# Side-chain changes in a minibinder against MraZ

The target is the transcriptional regulator MraZ.

Target sequence: MTDRVEYQGDGFGLVDDKGRVAIPASLRSALAANAPRADGKDGGNVVIAVHQKNKCLIAYDPAYRAVLKRQADAREANYTADDGEFDYNIKRRVSHGEEVPFDGSGRCILPGFPRDFANIDKHAFFWGVFDYFEIWDPKTLIDTEGLPDVMKAAARYHLKQKGIAL

Starting binder: HIPTKEELDEEEFKEIKKEIEEKIQEEIDELMEILEKVEKEYEALGNTSPALAEIIYILKKMIDFGWDLIFKISAL

Predicted starting complex, target first:
């Protein structure tokens, strides 16, 4: 039994009008390691979902879906209904993700609804969070309260390198 | 471990492939940066310039072609 490869690092990509973007190499490598193709070829699949709290995307390998389901099952099993109201949202919050392909260069198409939800238009900032990674519009990230300063600094750095106005 | 001739050829091919993909991605990124500037100028002129509209169309086709090339090279 092999431990999961952690999603680490930050990255930046330009997004075209069809939602095409290249997933950064380190995150792409972790996706492939966690859910390798049966035929051994480059590329794979990534699950794209919306984040439950912030205006951003959460992305992970298809194999992580089982982990999310087990976590939701445990939450349902441990739920205490003080007023007799069961929280039917426990699984709704984690069940919606869409599996999309990416090629060996990391090209994928961000689906329309997730892009719209996260305000992703022309720019995508990527941030590894061990078990998954996040995809943000850089302006939205910078304007979001409560995030680590280093995360905002990394987004600003990428924008500066590309000459994009903050 | 001393790699065999076949392992060296395969490794060398993968490196060439990666290098070409990276170069094409750089060109795609440059085209997308140019497109953003042209789109801002088009908006500043009220979205009515036929010349800028044609340039935007051409840039989008070039970007499409670049992504298609990356996809084909990646599949080799």
């Amino acid at each position: 039994m092999t431990d999961r490869v952690e999603y680490q690092g930050d990255g930046f990509g330009l997004v075209d009008d069809k939602g095409r973007v290249a997933i950064p190499a380190s995150l792409r490598s972790a996706l492939a390691a966690n859910a390798p193709r049966a035929d051994g070829k480059d590329g794979g699949n990534v699950v794209i979902a919306v984040h439950q709290k912030n205006k951003c995307l959460i992305a992970y390998d298809p194999a992580y879906r089982a982990v999310l389901k087990r976590q939701a099952d445990a939450r349902e099993a441990n739920y205490t209904a003080d007023d007799g109201e069961f929280d039917y949202n426990i699984k709704r919050r984690v069940s919606h993700g869409e599996e999309v392909p990416f090629d060996g260069s990391g090209r994928c198409i961000l689906p329309g609804f997730p892009r719209d939800f996260a305000n992703i238009d022309k720019h995508a900032f990527f941030w590894g969070v061990f078990d998954y990674f996040e995809i943000w519009d850089p302006k939205t990230l910078i304007d979001t309260e409560g995030l680590p300063d280093v995360m905002k600094a990394a987004a600003r750095y990428h924008l500066k390198q590309k000459g994009i106005a903050l | 471990h001393i790699p065999t001739k076949e392992e060296l050829d395969e490794e060398e091919f993968k490196e060439i492939k990666k290098e070409i993909e990276e170069k094409i991605q750089e060109e795609i990124d440059e085209l997308m940066e140019i497109l953003e500037k042209v789109e801002k100028e088009y908006e500043a002129l009220g979205n009515t310039s036929p010349a800028l509209a044609e340039i935007i169309y051409i840039l989008k086709k070039m970007i499409d072609f670049g992504w298609d090339l990356i996809f084909k090279i990646s599949a080799l």

All structures and binding effects here are computed, not measured.

## The middle of the binder's helices

For this binder, K60L with I63Y is predicted to hinder binding. Both changes sit in helix 2, removing a positive charge and adding an aromatic ring. Neither design docks reliably, so contacts cannot explain the difference. The start remains the incumbent.

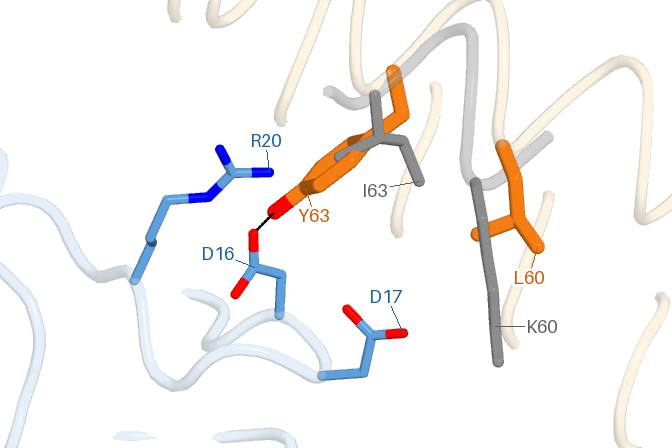
K60L and I63Y with target Asp16, Asp17 and Arg20, showing old side chains in gray, new ones in orange and target residues in blue. Only one of the repeated predictions is pictured each time, with dashes for its possible hydrogen bonds; the text goes by what most predictions agree on, which may be fewer bonds.

Carrying E33F and K60F, the modelled complex appears less stable than the incumbent. Each helix trades a charged residue for phenylalanine, but without a trustworthy placement the cause stays open.

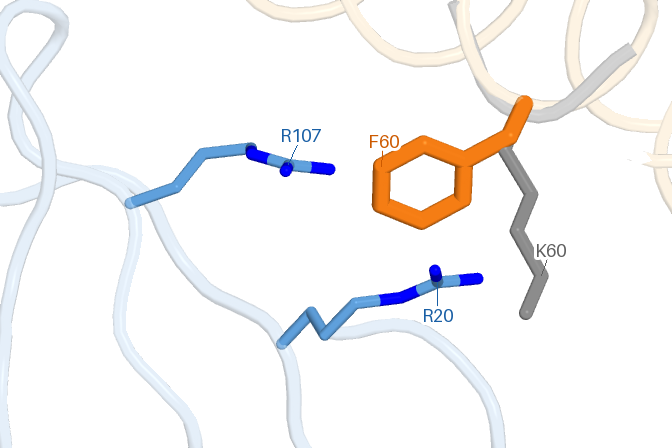
K60F with target Arg20 and Arg107, the old binder laid onto the new pose.

The M32H design looks, in prediction, like a worse binder than the incumbent. A polar ring replaces a flexible hydrophobic chain in helix 1. Again, the binding geometry is too uncertain to interpret.

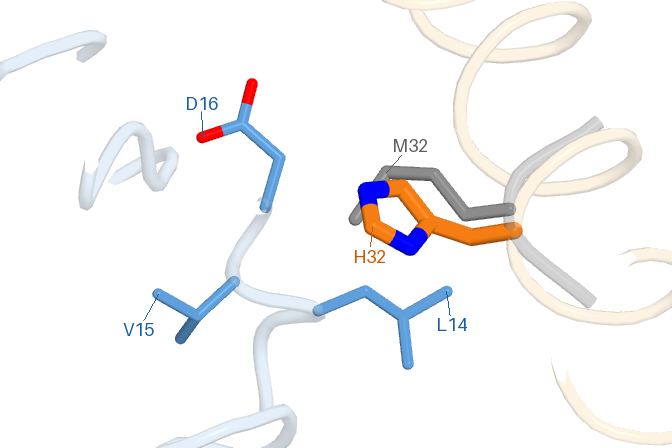
M32H with target Leu14, Val15 and Asp16.

## Around target Arg107, Lys122 and His123

With W67Y and I70G in helix 2, predicted affinity improves greatly, and a well-defined pose emerges. Binder Tyr67 lies against target Arg20 and Arg107 and hydrogen-bonds to the Arg20 backbone, while the backbone of binder Gly70 bonds to Arg107. Less bulk may let the helix approach, though neither change is tested alone. This design becomes the incumbent.

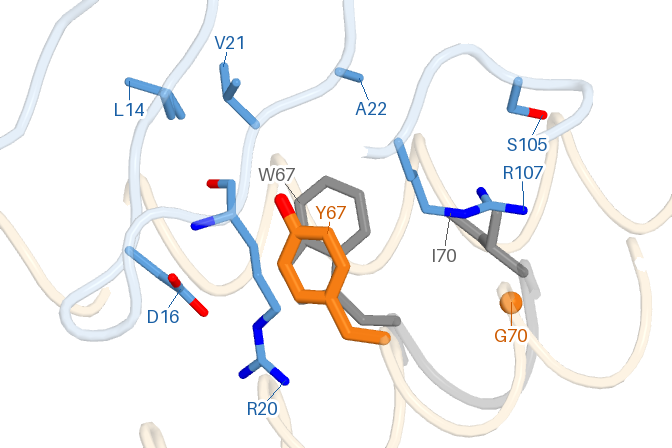
W67Y and I70G with target residues including Arg20 and Arg107.

Between the incumbent and the E36R, F71N design, the better predicted binder is the incumbent. In helix 1, Glu36 hydrogen-bonds to target His123, which Arg36 only grazes. In helix 2, Asn71 replaces Phe71's packing against target Asp103 and Arg107 with a hydrogen bond to Asp103. Either loss could matter.

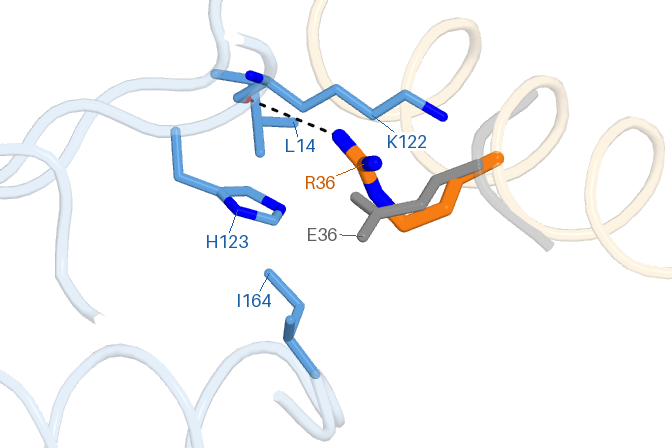
E36R with target Leu14, Lys122, His123 and Ile164.

What E39Q and G70S do together is sharply reduce predicted binding, leaving no dependable pose. Gln39 lacks the charge behind binder Glu39's salt bridge to target Lys122. Ser70 adds a side chain where the binder backbone meets target Arg107, possibly crowding it. Neither change is kept.

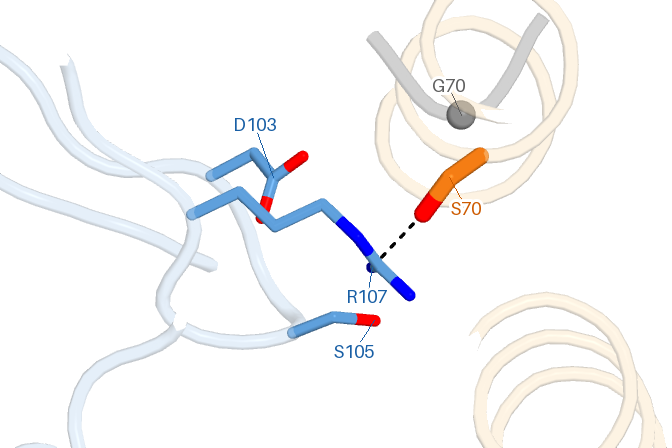
G70S with target Asp103, Ser105 and Arg107.

For this binder, F71D with L76D is expected to hinder binding severely. Asp71 gives up the ring's packing and puts a negative charge beside target Asp103, a plausible repulsion. At the binder's tail, Asp76 loses a faint contact with target Lys41. Binder Glu21 also loses its hydrogen bonds to target Ser105 and Arg107.

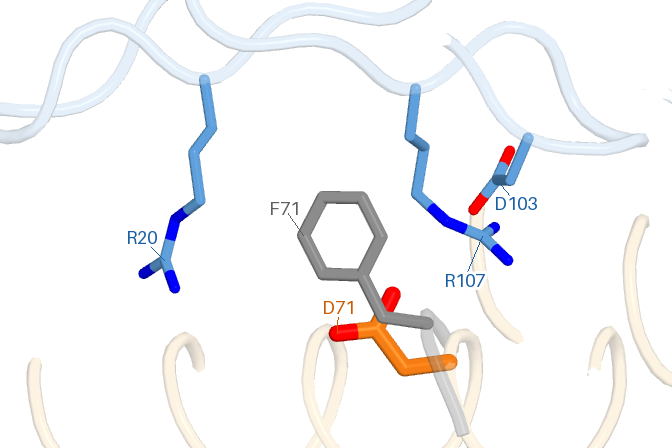
F71D with target Arg20, Asp103 and Arg107.

## Along target Leu14 to Arg20

Carrying M32L and I63H, the computed complex appears far less stable than the incumbent. Binder Leu32 keeps methionine's contacts with target Leu14 and Asp16 but not Val15. Binder Ile63 only brushes target Asp16 and Arg20, whereas His63 presses against the former and hydrogen-bonds to the latter. Elsewhere, binder Glu21 and Gln25 lose contacts, suggesting that the local gain disturbs the wider fit.

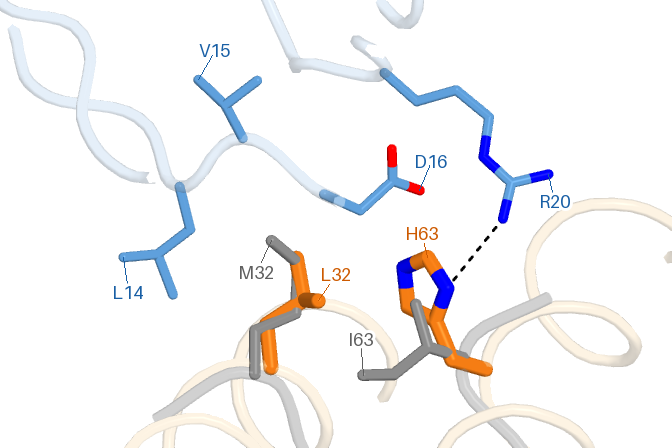
M32L and I63H with target Leu14, Val15, Asp16 and Arg20.

The Y67Q design looks like neither a better nor a worse predicted binder than the incumbent. Gln67 still rests on target Arg20 and exchanges tyrosine's bond to that backbone for hydrogen bonds to target Asp16 and Arg107. These may offset the contacts that binder Glu21 and Gln25 lose around Arg107. Tyr67 stays.

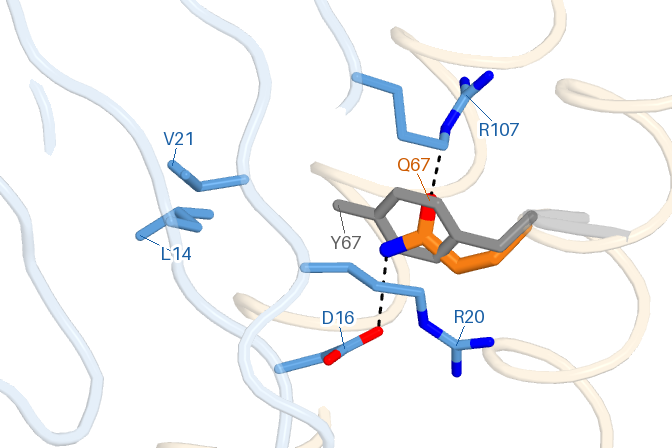
Y67Q with target residues including Asp16, Arg20 and Arg107.

For M32L alone, predicted affinity improves, giving a new incumbent. Leu32 covers target Leu14 and Asp16 while releasing Val15, and binder Glu33 now also meets Leu14. Leucine, hydrophobic and less flexible than methionine, may fit this patch more snugly. The result also points to I63H as the harmful change in the earlier pair.

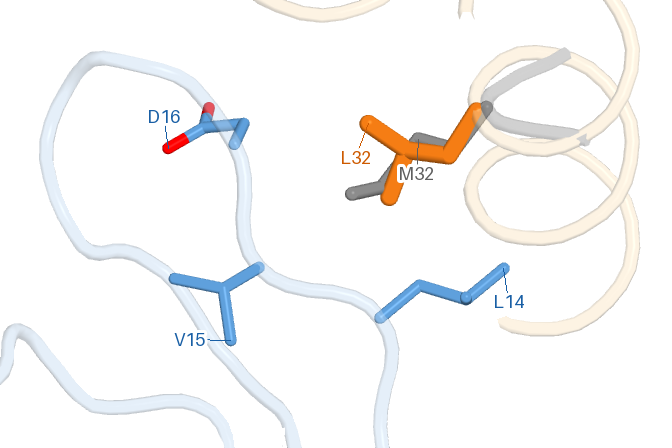
M32L with target Leu14, Val15 and Asp16.

## The target turn from Asp103 to Arg107

Of the incumbent and the E21G, S74D design, the better predicted binder is the new design, which takes over. In helix 1, Gly21 retains the backbone hydrogen bond to target Arg107. It loses glutamate's salt bridge to Arg107 and bond to target Ser105, but also removes a negative charge near target Asp42 and Asp103, which may more than compensate. In helix 2, Asp74 keeps serine's contact with Asp103 and bond to the target Gly104 backbone, despite bringing like charges together. The separate contributions are unknown.

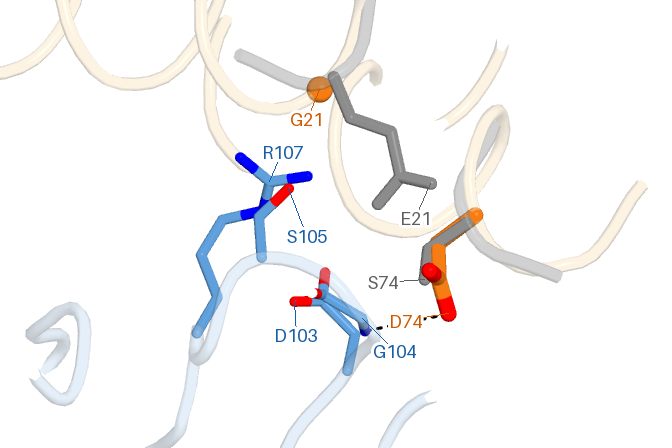
E21G and S74D with target Asp103, Gly104, Ser105 and Arg107.

The computed effect of G70I with D74S is to reduce binding greatly, and the binder no longer settles into a clear position. Binder Ser74 is present in earlier well-placed designs, so suspicion falls on Ile70, whose branched side chain may keep target Arg107 from the binder backbone.

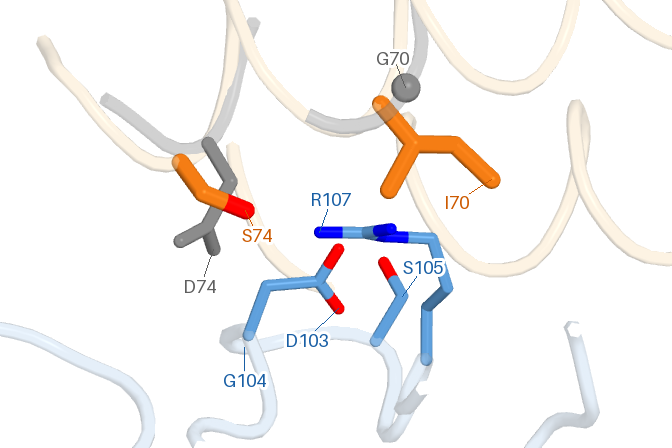
G70I and D74S with target Asp103, Gly104, Ser105 and Arg107.

## Binder helix 1 and the preceding loop

For this binder, K5H with E39P hinders predicted binding. Loop position 5 has no lasting target contact with either residue. Pro39 forfeits the salt bridge to target Lys122 and may distort helix 1, making it the likelier cause.

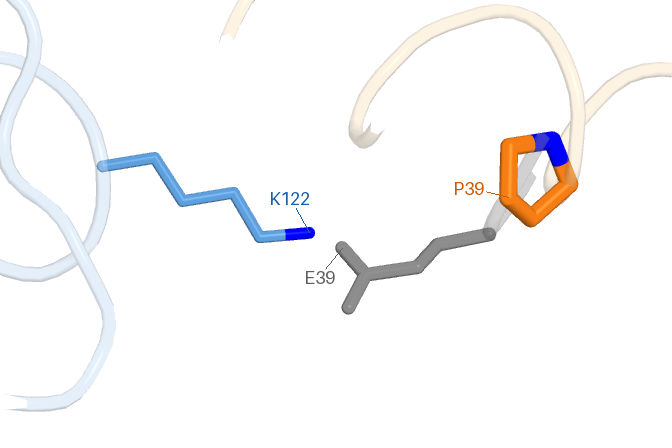
E39P with target Lys122.

Carrying I24Q, the modelled complex appears less stable than the incumbent. Both side chains merely skim target Arg107, yet binder Gln25 loses its packing against that arginine and binder Gly70 its hydrogen bond. Ile24 may therefore support the interface indirectly, by holding its neighbours in place.

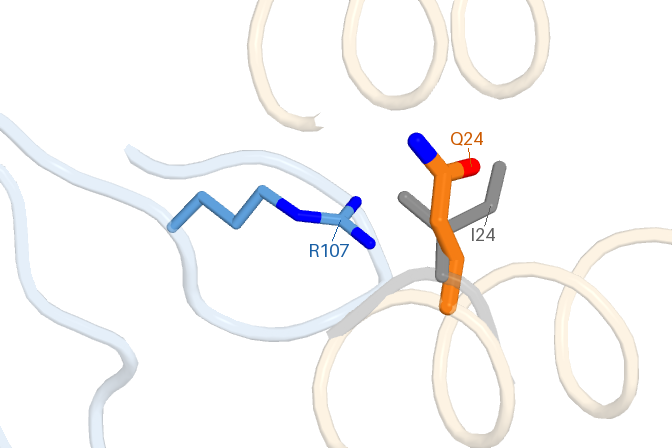
I24Q with target Arg107.

## The far end of binder helix 2

The Y67M, F71W design looks like a far worse binder than the incumbent in prediction. Met67 still touches target Arg20 and Arg107 but lacks the hydroxyl that bonds to the Arg20 backbone. The larger Trp71 leaves Arg107 and lies across target Pro101, Phe102 and Asp103. Either the lost polar group or the displaced ring could be responsible.

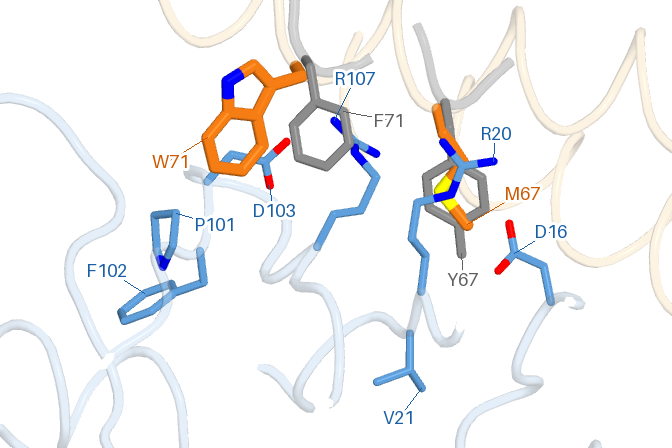
Y67M and F71W with target residues including Arg20, Pro101, Phe102, Asp103 and Arg107.

With F71R and D74G, predicted affinity declines steeply and the pose becomes uncertain. Arg71 would put a positive charge where phenylalanine meets target Arg107. Gly74 removes a side chain that rests on target Asp103 and may loosen the helix end. Both explanations are tentative.

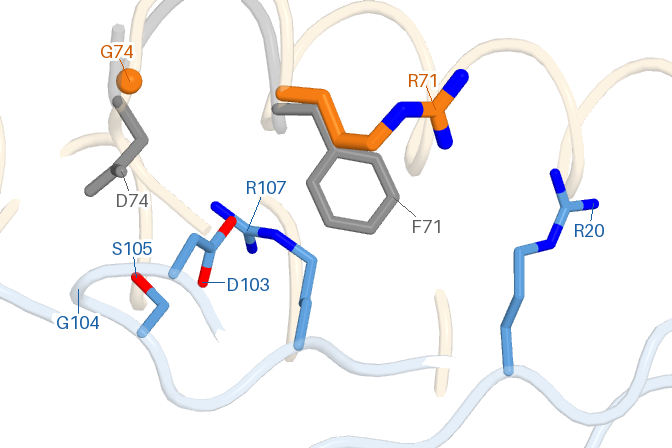
F71R and D74G, laid onto the earlier design's pose, with target Arg20, Asp103, Gly104, Ser105 and Arg107.

## The interface as a whole

The best design overall carries E21G, M32L, W67Y, I70G and S74D. It has a confidently modelled interface and is predicted to bind far better than the start.

Final binder: HIPTKEELDEEEFKEIKKEIGEKIQEEIDELLEILEKVEKEYEALGNTSPALAEIIYILKKMIDFGYDLGFKIDAL

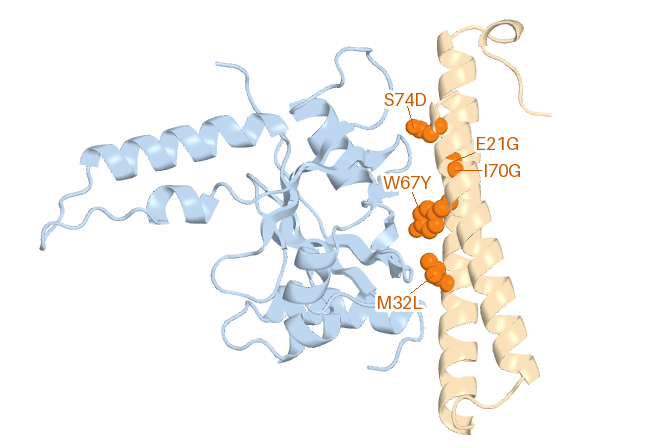
The final complex, with the target in pale blue, the binder in pale orange and side chains that differ from the start as orange spheres.

The predictions favor a close fit around target Arg107. Binder Gly21 and Gly70 offer it backbone hydrogen bonds, while Gln25, Tyr67 and Phe71 lie against it. Position 67 appears to suit a side chain that both packs and hydrogen-bonds, with glutamine matching tyrosine. Leucine is preferred at 32, against target Leu14, and isoleucine at the peripheral positions 24 and 63.

Around this centre, binder Glu22, Glu33 and Glu39 pair with target Arg28, Lys162 and Lys122, respectively. Binder Lys60 pairs with target Asp17, and binder Asp64 with target Lys18 and Arg20. Binder Glu36 and Asp74 add hydrogen bonds to target His123 and Gly104.

Largely on the evidence of paired changes, the predictions favor avoiding added bulk at binder position 70, a charged, small polar or larger residue at 71, histidine at 63, and loss of the glutamates at 36 and 39.